# Fitting a minibinder to a PTS EIIA domain

The surface this binder covers is largely helical. It has a nonpolar patch of leucine, phenylalanine and alanine, bordered by acidic residues, lysines and a short stretch of strand. It belongs to the target, a PTS EIIA type-2 domain-containing protein from Lacticaseibacillus.

Target sequence: MMLTLLKKKNVVANIELDENSELEALKVIANRAATKLDVAEQELKSGFFASGAQDAIIIGDEAVILHATSSAIAHPEAVIMSFAAPVLWGDDNSRVDIAVAIVLPVDADDEYQNMLNNARVAISDHIEELDSLKGSNAGLKTLWKEINR

Starting minibinder, 75 residues: YKEESIRLFNETKDMVAYLKSQGVNSPRANRIYEYVEEALEPVGEMLKNAGDDEKLPPSFIATLTTILAIAKSLQ

Predicted complex (target, then binder):
Amino acid sequence: MMLTLLKKKNVVANIELDENSELEALKVIANRAATKLDVAEQELKSGFFASGAQDAIIIGDEAVILHATSSAIAHPEAVIMSFAAPVLWGDDNSRVDIAVAIVLPVDADDEYQNMLNNARVAISDHIEELDSLKGSNAGLKTLWKEINR
Amino acid sequence: YKEESIRLFNETKDMVAYLKSQGVNSPRANRIYEYVEEALEPVGEMLKNAGDDEKLPPSFIATLTTILAIAKSLQ
Repeated sequence: MMLTLLKKKNVVANIELDENSELEALKVIANRAATKLDVAEQELKSGFFASGAQDAIIIGDEAVILHATSSAIAHPEAVIMSFAAPVLWGDDNSRVDIAVAIVLPVDADDEYQNMLNNARVAISDHIEELDSLKGSNAGLKTLWKEINR
Repeated sequence: YKEESIRLFNETKDMVAYLKSQGVNSPRANRIYEYVEEALEPVGEMLKNAGDDEKLPPSFIATLTTILAIAKSLQ
């Protein structure tokens, strides 16, 4: 059993923010992802802000997908987070409930595209269920499994 | 040695300052400036604390390249 130990499913449900803005969310996303993955928060903070400055990938007006590079990991890792209250994101004030934070090793463009595609499919497949899934670690782990396939 | 990282950092700061001086101040542009400045902050901290090492994490080079390109796209 130890040789087949299930992968740690990095999820954080119902994050409460001091301010429901995308900039505050990005700071908390970087902190929580760095904690979950045991990597340097400053690398993730810099990378996630850079990712947010590009055209944001928002799926179904409910989920945002972000990426950052870490020097301390060997394989792509996803951390799935939900917010206790919607975060207003972008000029259109999309009401984002879920963040998919993809953390990549250096030079992992193909691996990023694969995980990004998985994330788009997983969110789209569950779009009518997201309100139910976002409320618990178990619900977020359903998404996590499909993103990390 | 890691002159490329310092160059990218400074070029990005200069690009943002230049764009602001040219009146590029749409809501989207100002949001991008905030993001770029936040992304630069960890890099600036590392540069200030770097002694003879002069090295930045390779991830910062990727980040700097990305945010410089984003800033340039506002021209």

All structures and binding outcomes here are computed predictions, with none measured in an experiment.

The binder lays helix 2 across target Leu23, Ser46 and Phe49, while helix 3 runs from target Glu43 and Thr69 toward Ala53 and Gln54. Each variant makes a replacement in the template, the best binder so far, and is compared with it. The starting design is the first template.

## 1. Ile70Ala

Binder Ile70, in helix 3, rests against target Ala53 and Gln54. When introduced into this binder, Ile70Ala is predicted to improve binding, and the variant becomes the template.

Alanine keeps the same neighbors. Binder Thr66 now meets target Ala50, binder Ser59 hydrogen-bonds to target Ser71, and binder Glu38 pairs with target Lys45, although binder Phe60 leaves target Gln42. The smaller side chain may let helix 3 settle more comfortably.

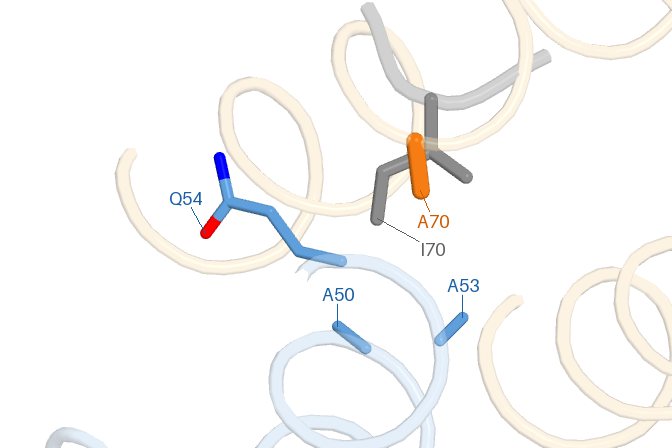
Ile70Ala beside target Ala50, Ala53 and Gln54, with the old side chain gray, the new one orange and target residues blue. Only one of the repeated predictions is pictured each time, with dashes for its possible hydrogen bonds; the text counts only contacts that most of the models share.

## 2. Ala69Gly

Binder Ala69, in helix 3, only grazes target Gln54. Once Ala69Gly is made, the predicted interaction is about as strong as in the template, which is retained.

Gly69 makes no consistent target contact, and the hydrogen bond from binder Ser59 to target Ser71 is lost. The alanine methyl group apparently contributes little.

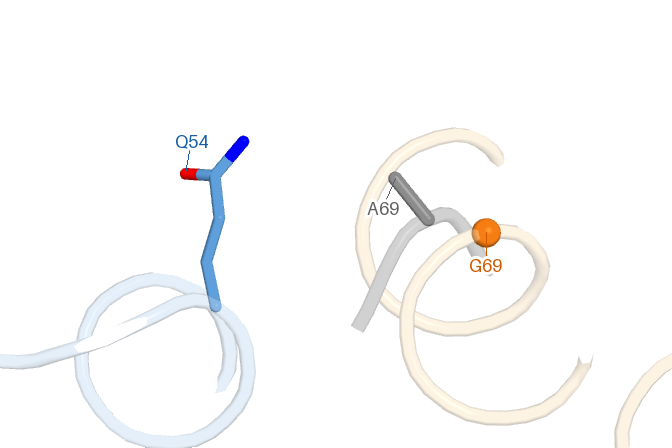
Ala69Gly beside target Gln54.

## 3. Arg31Glu

Binder Arg31, in helix 2, forms a salt bridge with target Glu22. The modelled interface after Arg31Glu is plausibly far less stable, so the template keeps arginine.

Glutamate puts a negative charge near target Glu22 and Asp91. Repulsion probably replaces attraction, and a new hydrogen bond from binder Arg28 to the backbone of target Ala53 does not compensate.

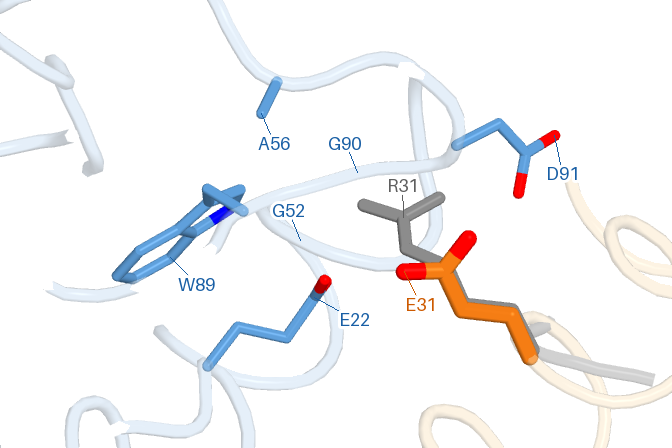
Arg31Glu among target Glu22, Gly52, Gly90 and Asp91.

## 4. Ala39Leu

Binder Ala39, in helix 2, nestles against target Ser46, Phe49 and Ala50, with a backbone hydrogen bond to that serine. Variant Ala39Leu is predicted to be affinity-lowering and is set aside.

Leucine still touches target Ser46 and Phe49 but loses Ala50 and the hydrogen bond. The salt bridge from binder Glu41 to target Lys45 also goes. The space seems too shallow for leucine without shifting the helix.

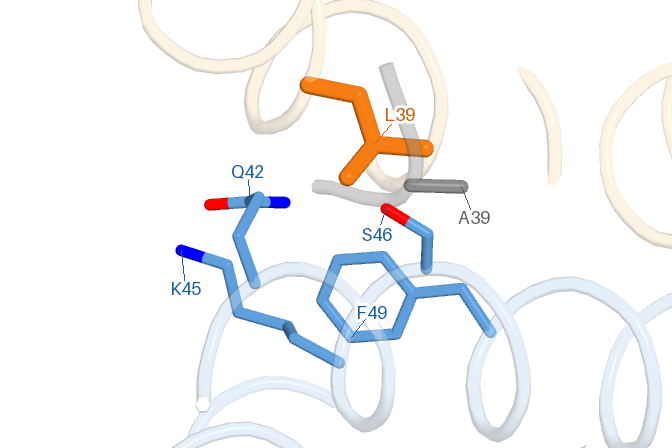
Ala39Leu near target Ser46 and Phe49, with the old binder superimposed on the new pose.

## 5. Arg31Pro

This replacement again removes the pairing of binder Arg31 with target Glu22. When introduced, Arg31Pro is predicted to impair binding severely, and the template stands.

The binder cannot be placed reliably, so its contacts are unknown. Proline lacks both the positive charge and the backbone amide hydrogen used in a helix, and either loss could matter.

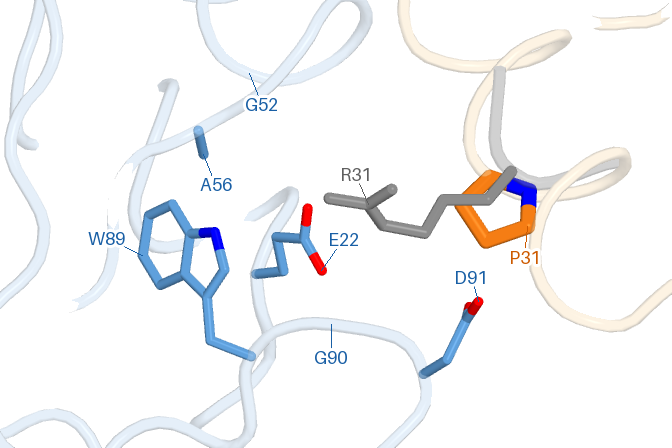
Arg31Pro with target Glu22, Gly52, Trp89 and Asp91.

## 6. Arg28Leu

Binder Arg28, in helix 2, pairs with target Asp55 in the starting design but only brushes target Asp91 in this template. Once Arg28Leu is made, the predicted interaction is greatly undermined, so arginine stays.

No dependable binding orientation emerges. The faint original contact does not explain so large an effect, although longer-range attraction to the acidic surface may contribute.

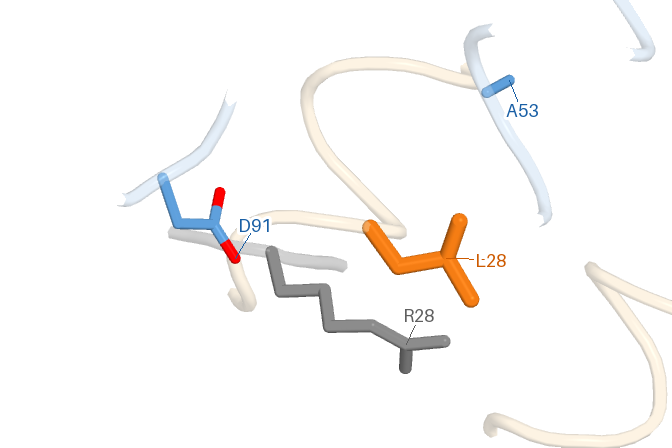
Arg28Leu with target Ala53 and Asp91.

## 7. Tyr35Leu

Binder Tyr35, in helix 2, hydrogen-bonds to target Glu22 and also lies against Leu23, Leu26, Phe49, Gly52 and Ala53. The modelled interface after Tyr35Leu is plausibly far more stable, and this variant becomes the template.

Leucine retains target Glu22, Leu23, Phe49 and Ala53 as neighbors, without the hydrogen bond. Binder Glu38 loses its salt bridge to target Lys27, but binder Arg28 gains one to target Asp91, and binder Arg31 hydrogen-bonds to the backbone of target Gly52. A compact hydrophobic group may cover the patch while giving the arginines room to engage. A residue can thus touch less of the target yet serve the whole interface better.

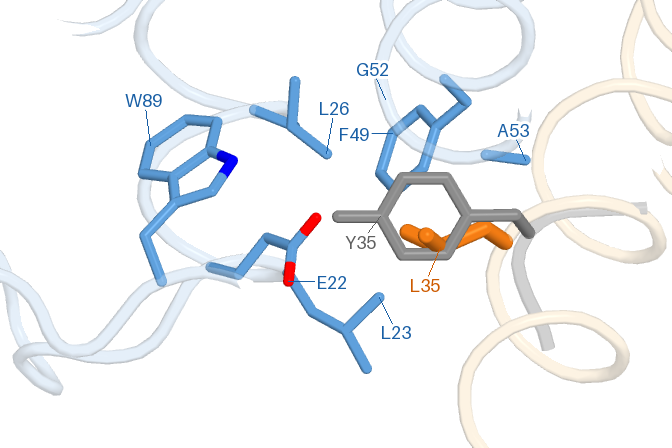
Tyr35Leu among target Glu22, Leu23, Leu26, Phe49, Gly52 and Ala53.

## 8. Glu38Leu

Binder Glu38, in helix 2, forms a salt bridge with target Lys45 and leans on Phe49. Variant Glu38Leu is predicted to be roughly affinity-preserving, leaving the template unchanged.

Leucine touches target Leu23 and Phe49, while binder Leu35 slips away from target Glu22. Added nonpolar contact may about offset the missing charge pair.

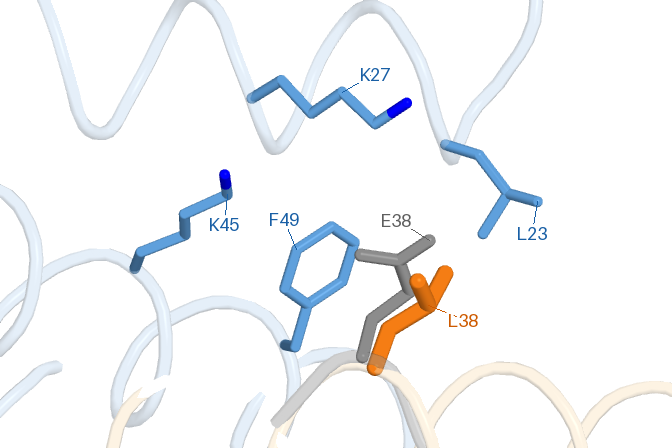
Glu38Leu near target Leu23, Lys27, Lys45 and Phe49.

## 9. Arg31Thr

Binder Arg31 now bridges target Glu22 and Asp91, hydrogen-bonds to the Gly52 backbone and rests on Gly90. When introduced into this binder, Arg31Thr is expected to impair binding greatly, and it is not kept.

Threonine scarcely reaches target Glu22, and binder Leu35 loses target Glu22 and Leu23. A short, neutral side chain probably cannot span this acidic site, even though it is polar.

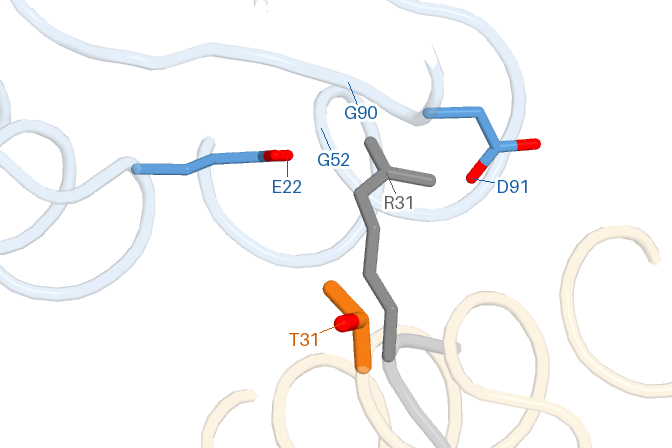
Arg31Thr among target Glu22, Gly52, Gly90 and Asp91.

## 10. Arg31Pro

Proline now replaces binder Arg31 in the Leu35 template, where the arginine links target Glu22 and Asp91. Once Arg31Pro is made, the computed interaction is again sharply weakened, and the template is retained.

Proline makes only glancing contact with target Asp91. The lost salt bridges, perhaps compounded by helix distortion, are the likely cause.

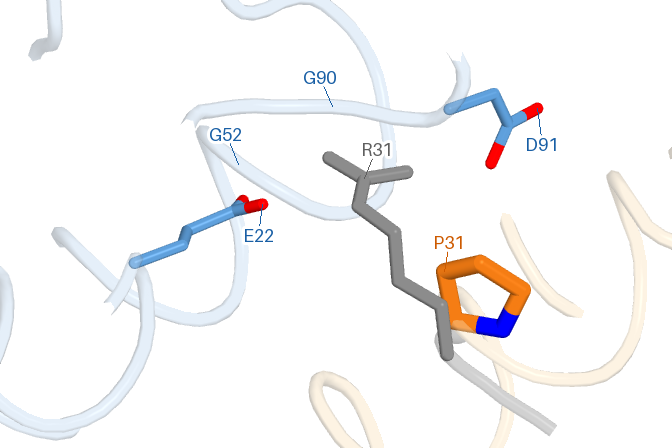
Arg31Pro near target Glu22, Gly52, Gly90 and Asp91.

## 11. Glu34Ile

Binder Glu34, in helix 2, lies against target Leu23. The modelled interface after Glu34Ile is plausibly as stable as before, and the template keeps glutamate.

Isoleucine touches the same leucine, with no contact changes elsewhere. The carbon atoms of either side chain seem sufficient, regardless of charge.

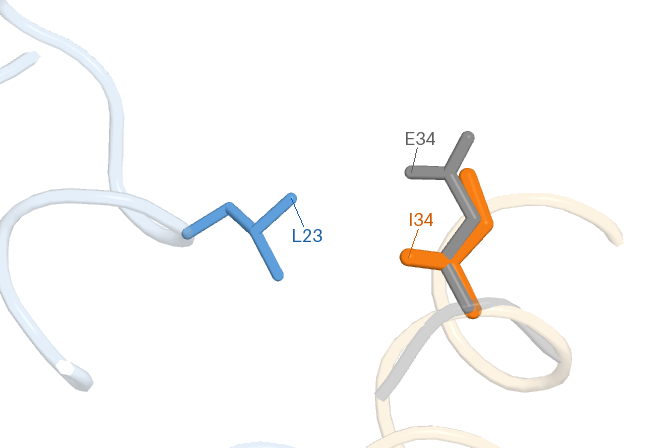
Glu34Ile beside target Leu23.

## 12. Ile32Gly

Binder Ile32, in helix 2, has only marginal contact with target Ala53. Variant Ile32Gly is predicted to be strongly affinity-lowering and is dropped.

Glycine keeps that marginal contact, but the wider interface rearranges. Despite some new contacts, binder Leu35, Glu38 and Phe60 lose their links to target Glu22, Lys45 and Glu43, respectively. Isoleucine may support the binder's own fold, which flexible glycine would loosen.

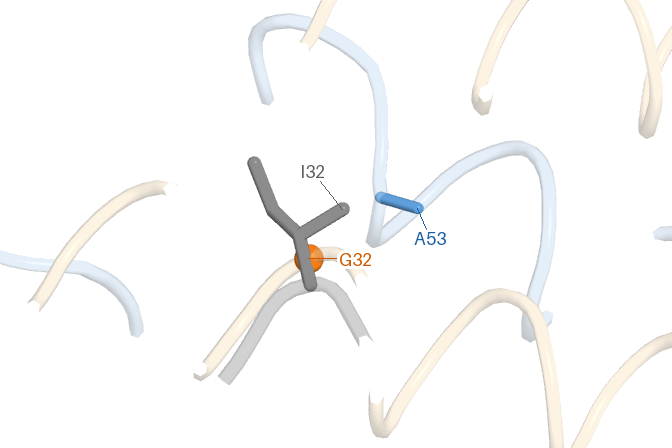
Ile32Gly beside target Ala53.

## 13. Arg31Met

Methionine takes the place of binder Arg31, which contacts target Glu22, Gly52, Gly90 and Asp91. When introduced, Arg31Met is predicted to impair binding severely, so the template stays.

The binder's placement is too uncertain to assign contacts. Methionine is long and suits a helix, which suggests that this site also needs arginine's charge and hydrogen-bond donors.

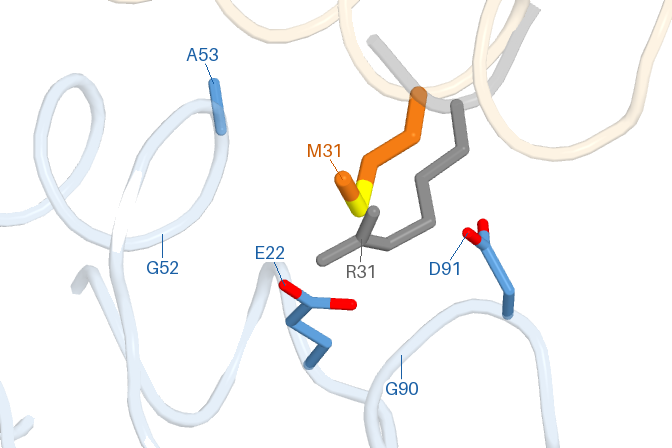
Arg31Met superimposed on the template's pose, near target Glu22, Gly52, Gly90 and Asp91.

## 14. Ser59Asn

Binder Ser59, early in helix 3, hydrogen-bonds to target Glu43 and Ser71 and sits against Thr69 and Ser70. Once Ser59Asn is made, the predicted interaction is greatly undermined, and serine is retained.

Asparagine touches target Thr69 and bonds to its backbone but gives up the other partners. Binder Phe60 also loses target Glu43. The longer side chain probably cannot reproduce serine's close hydrogen-bond geometry.

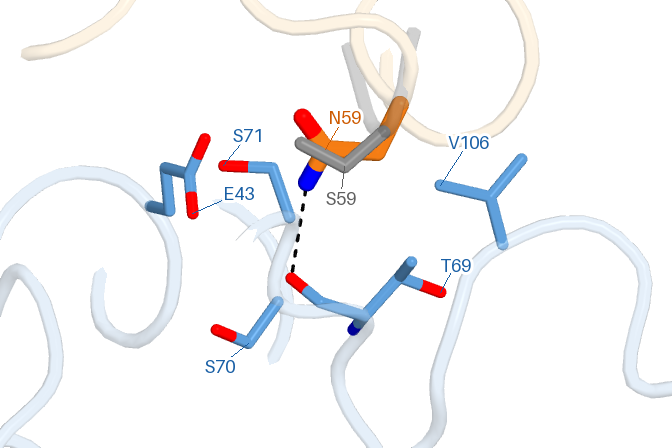
Ser59Asn among target Glu43, Thr69, Ser70 and Ser71.

## 15. Arg28Leu

In the present template, binder Arg28 forms a salt bridge with target Asp91. The modelled interface after Arg28Leu is plausibly far less stable, and the replacement is discarded.

Once more the binder has no reliable placement. The similar result in both templates suggests that positive charge helps here even without a steady salt bridge.

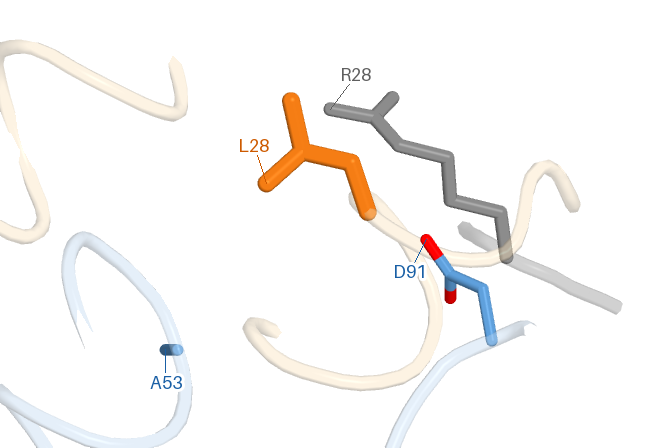
Arg28Leu superimposed on the template's pose, near target Ala53 and Asp91.

## 16. Ile67Ala

Binder Ile67, in helix 3, rests on target Ala50. Variant Ile67Ala is predicted to be affinity-enhancing and becomes the template.

Alanine hardly reaches target Ala50, but binder Pro57, Pro58 and Thr63 gain contact with target Glu43, Ser71 and Gly47, respectively. Some links disappear, including the salt bridge from binder Glu38 to target Lys45. As at position 70, reduced bulk may let helix 3 seat better.

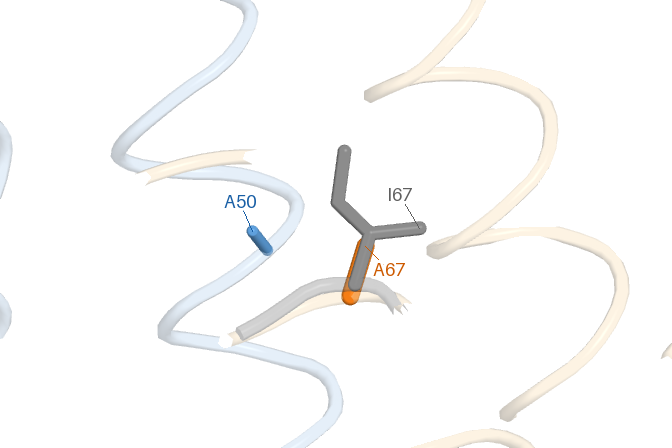
Ile67Ala beside target Ala50.

## 17. Ser59Tyr

Binder Ser59 now hydrogen-bonds to target Glu43, touches Thr69 and Ser70, and makes a backbone hydrogen bond to target Ser71. When introduced into this binder, Ser59Tyr is predicted to impair binding, and the template is kept.

Tyrosine retains these neighbors but loses the hydrogen bond to target Glu43. Farther away, binder Leu35 loses target Glu22 and Leu23. The ring probably holds its hydroxyl too far out to substitute for serine's, and it may shift the binder.

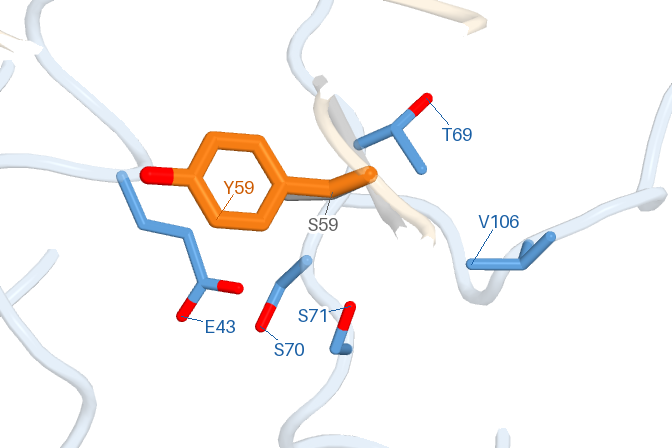
Ser59Tyr among target Glu43, Thr69, Ser70 and Ser71.

## What the target wants from a binder

The best design overall carries Tyr35Leu + Ile67Ala + Ile70Ala. It is predicted to bind far better than the starting design, and its interface is modelled with confidence.

Final sequence: YKEESIRLFNETKDMVAYLKSQGVNSPRANRIYELVEEALEPVGEMLKNAGDDEKLPPSFIATLTTALAAAKSLQ

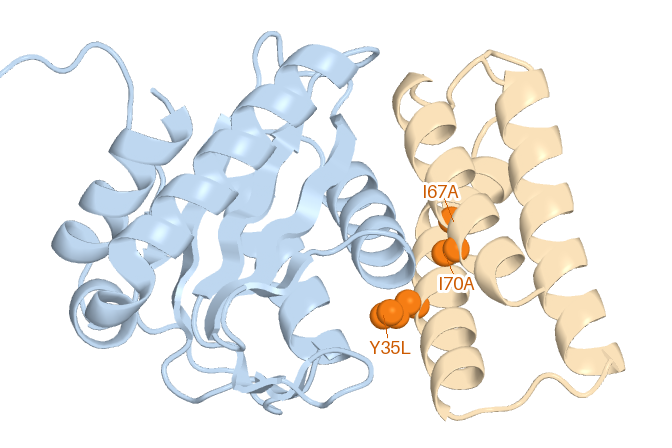
The final complex, with the target pale blue, the binder pale orange and the side chains of Tyr35Leu + Ile67Ala + Ile70Ala as orange spheres.

The predictions favor arginine at binder positions 28 and 31, facing the acidic region around target Glu22 and Asp91. Every neutral or acidic replacement tried there is very costly. Over the nonpolar patch around target Phe49, they favor leucine over tyrosine at binder position 35 and alanine over leucine at 39.

Along helix 3, the predictions favor small side chains: alanine at binder positions 67 and 70, opposite target Ala50, Ala53 and Gln54, and serine at binder position 59 to hydrogen-bond with target Glu43. Binder positions 34 and 38 accept the hydrophobic replacements tried, with no clear gain.

The computed results argue against removing either arginine, adding bulk at binder positions 39 and 59, or putting glycine in place of binder Ile32, which matters despite its slight contact with the target.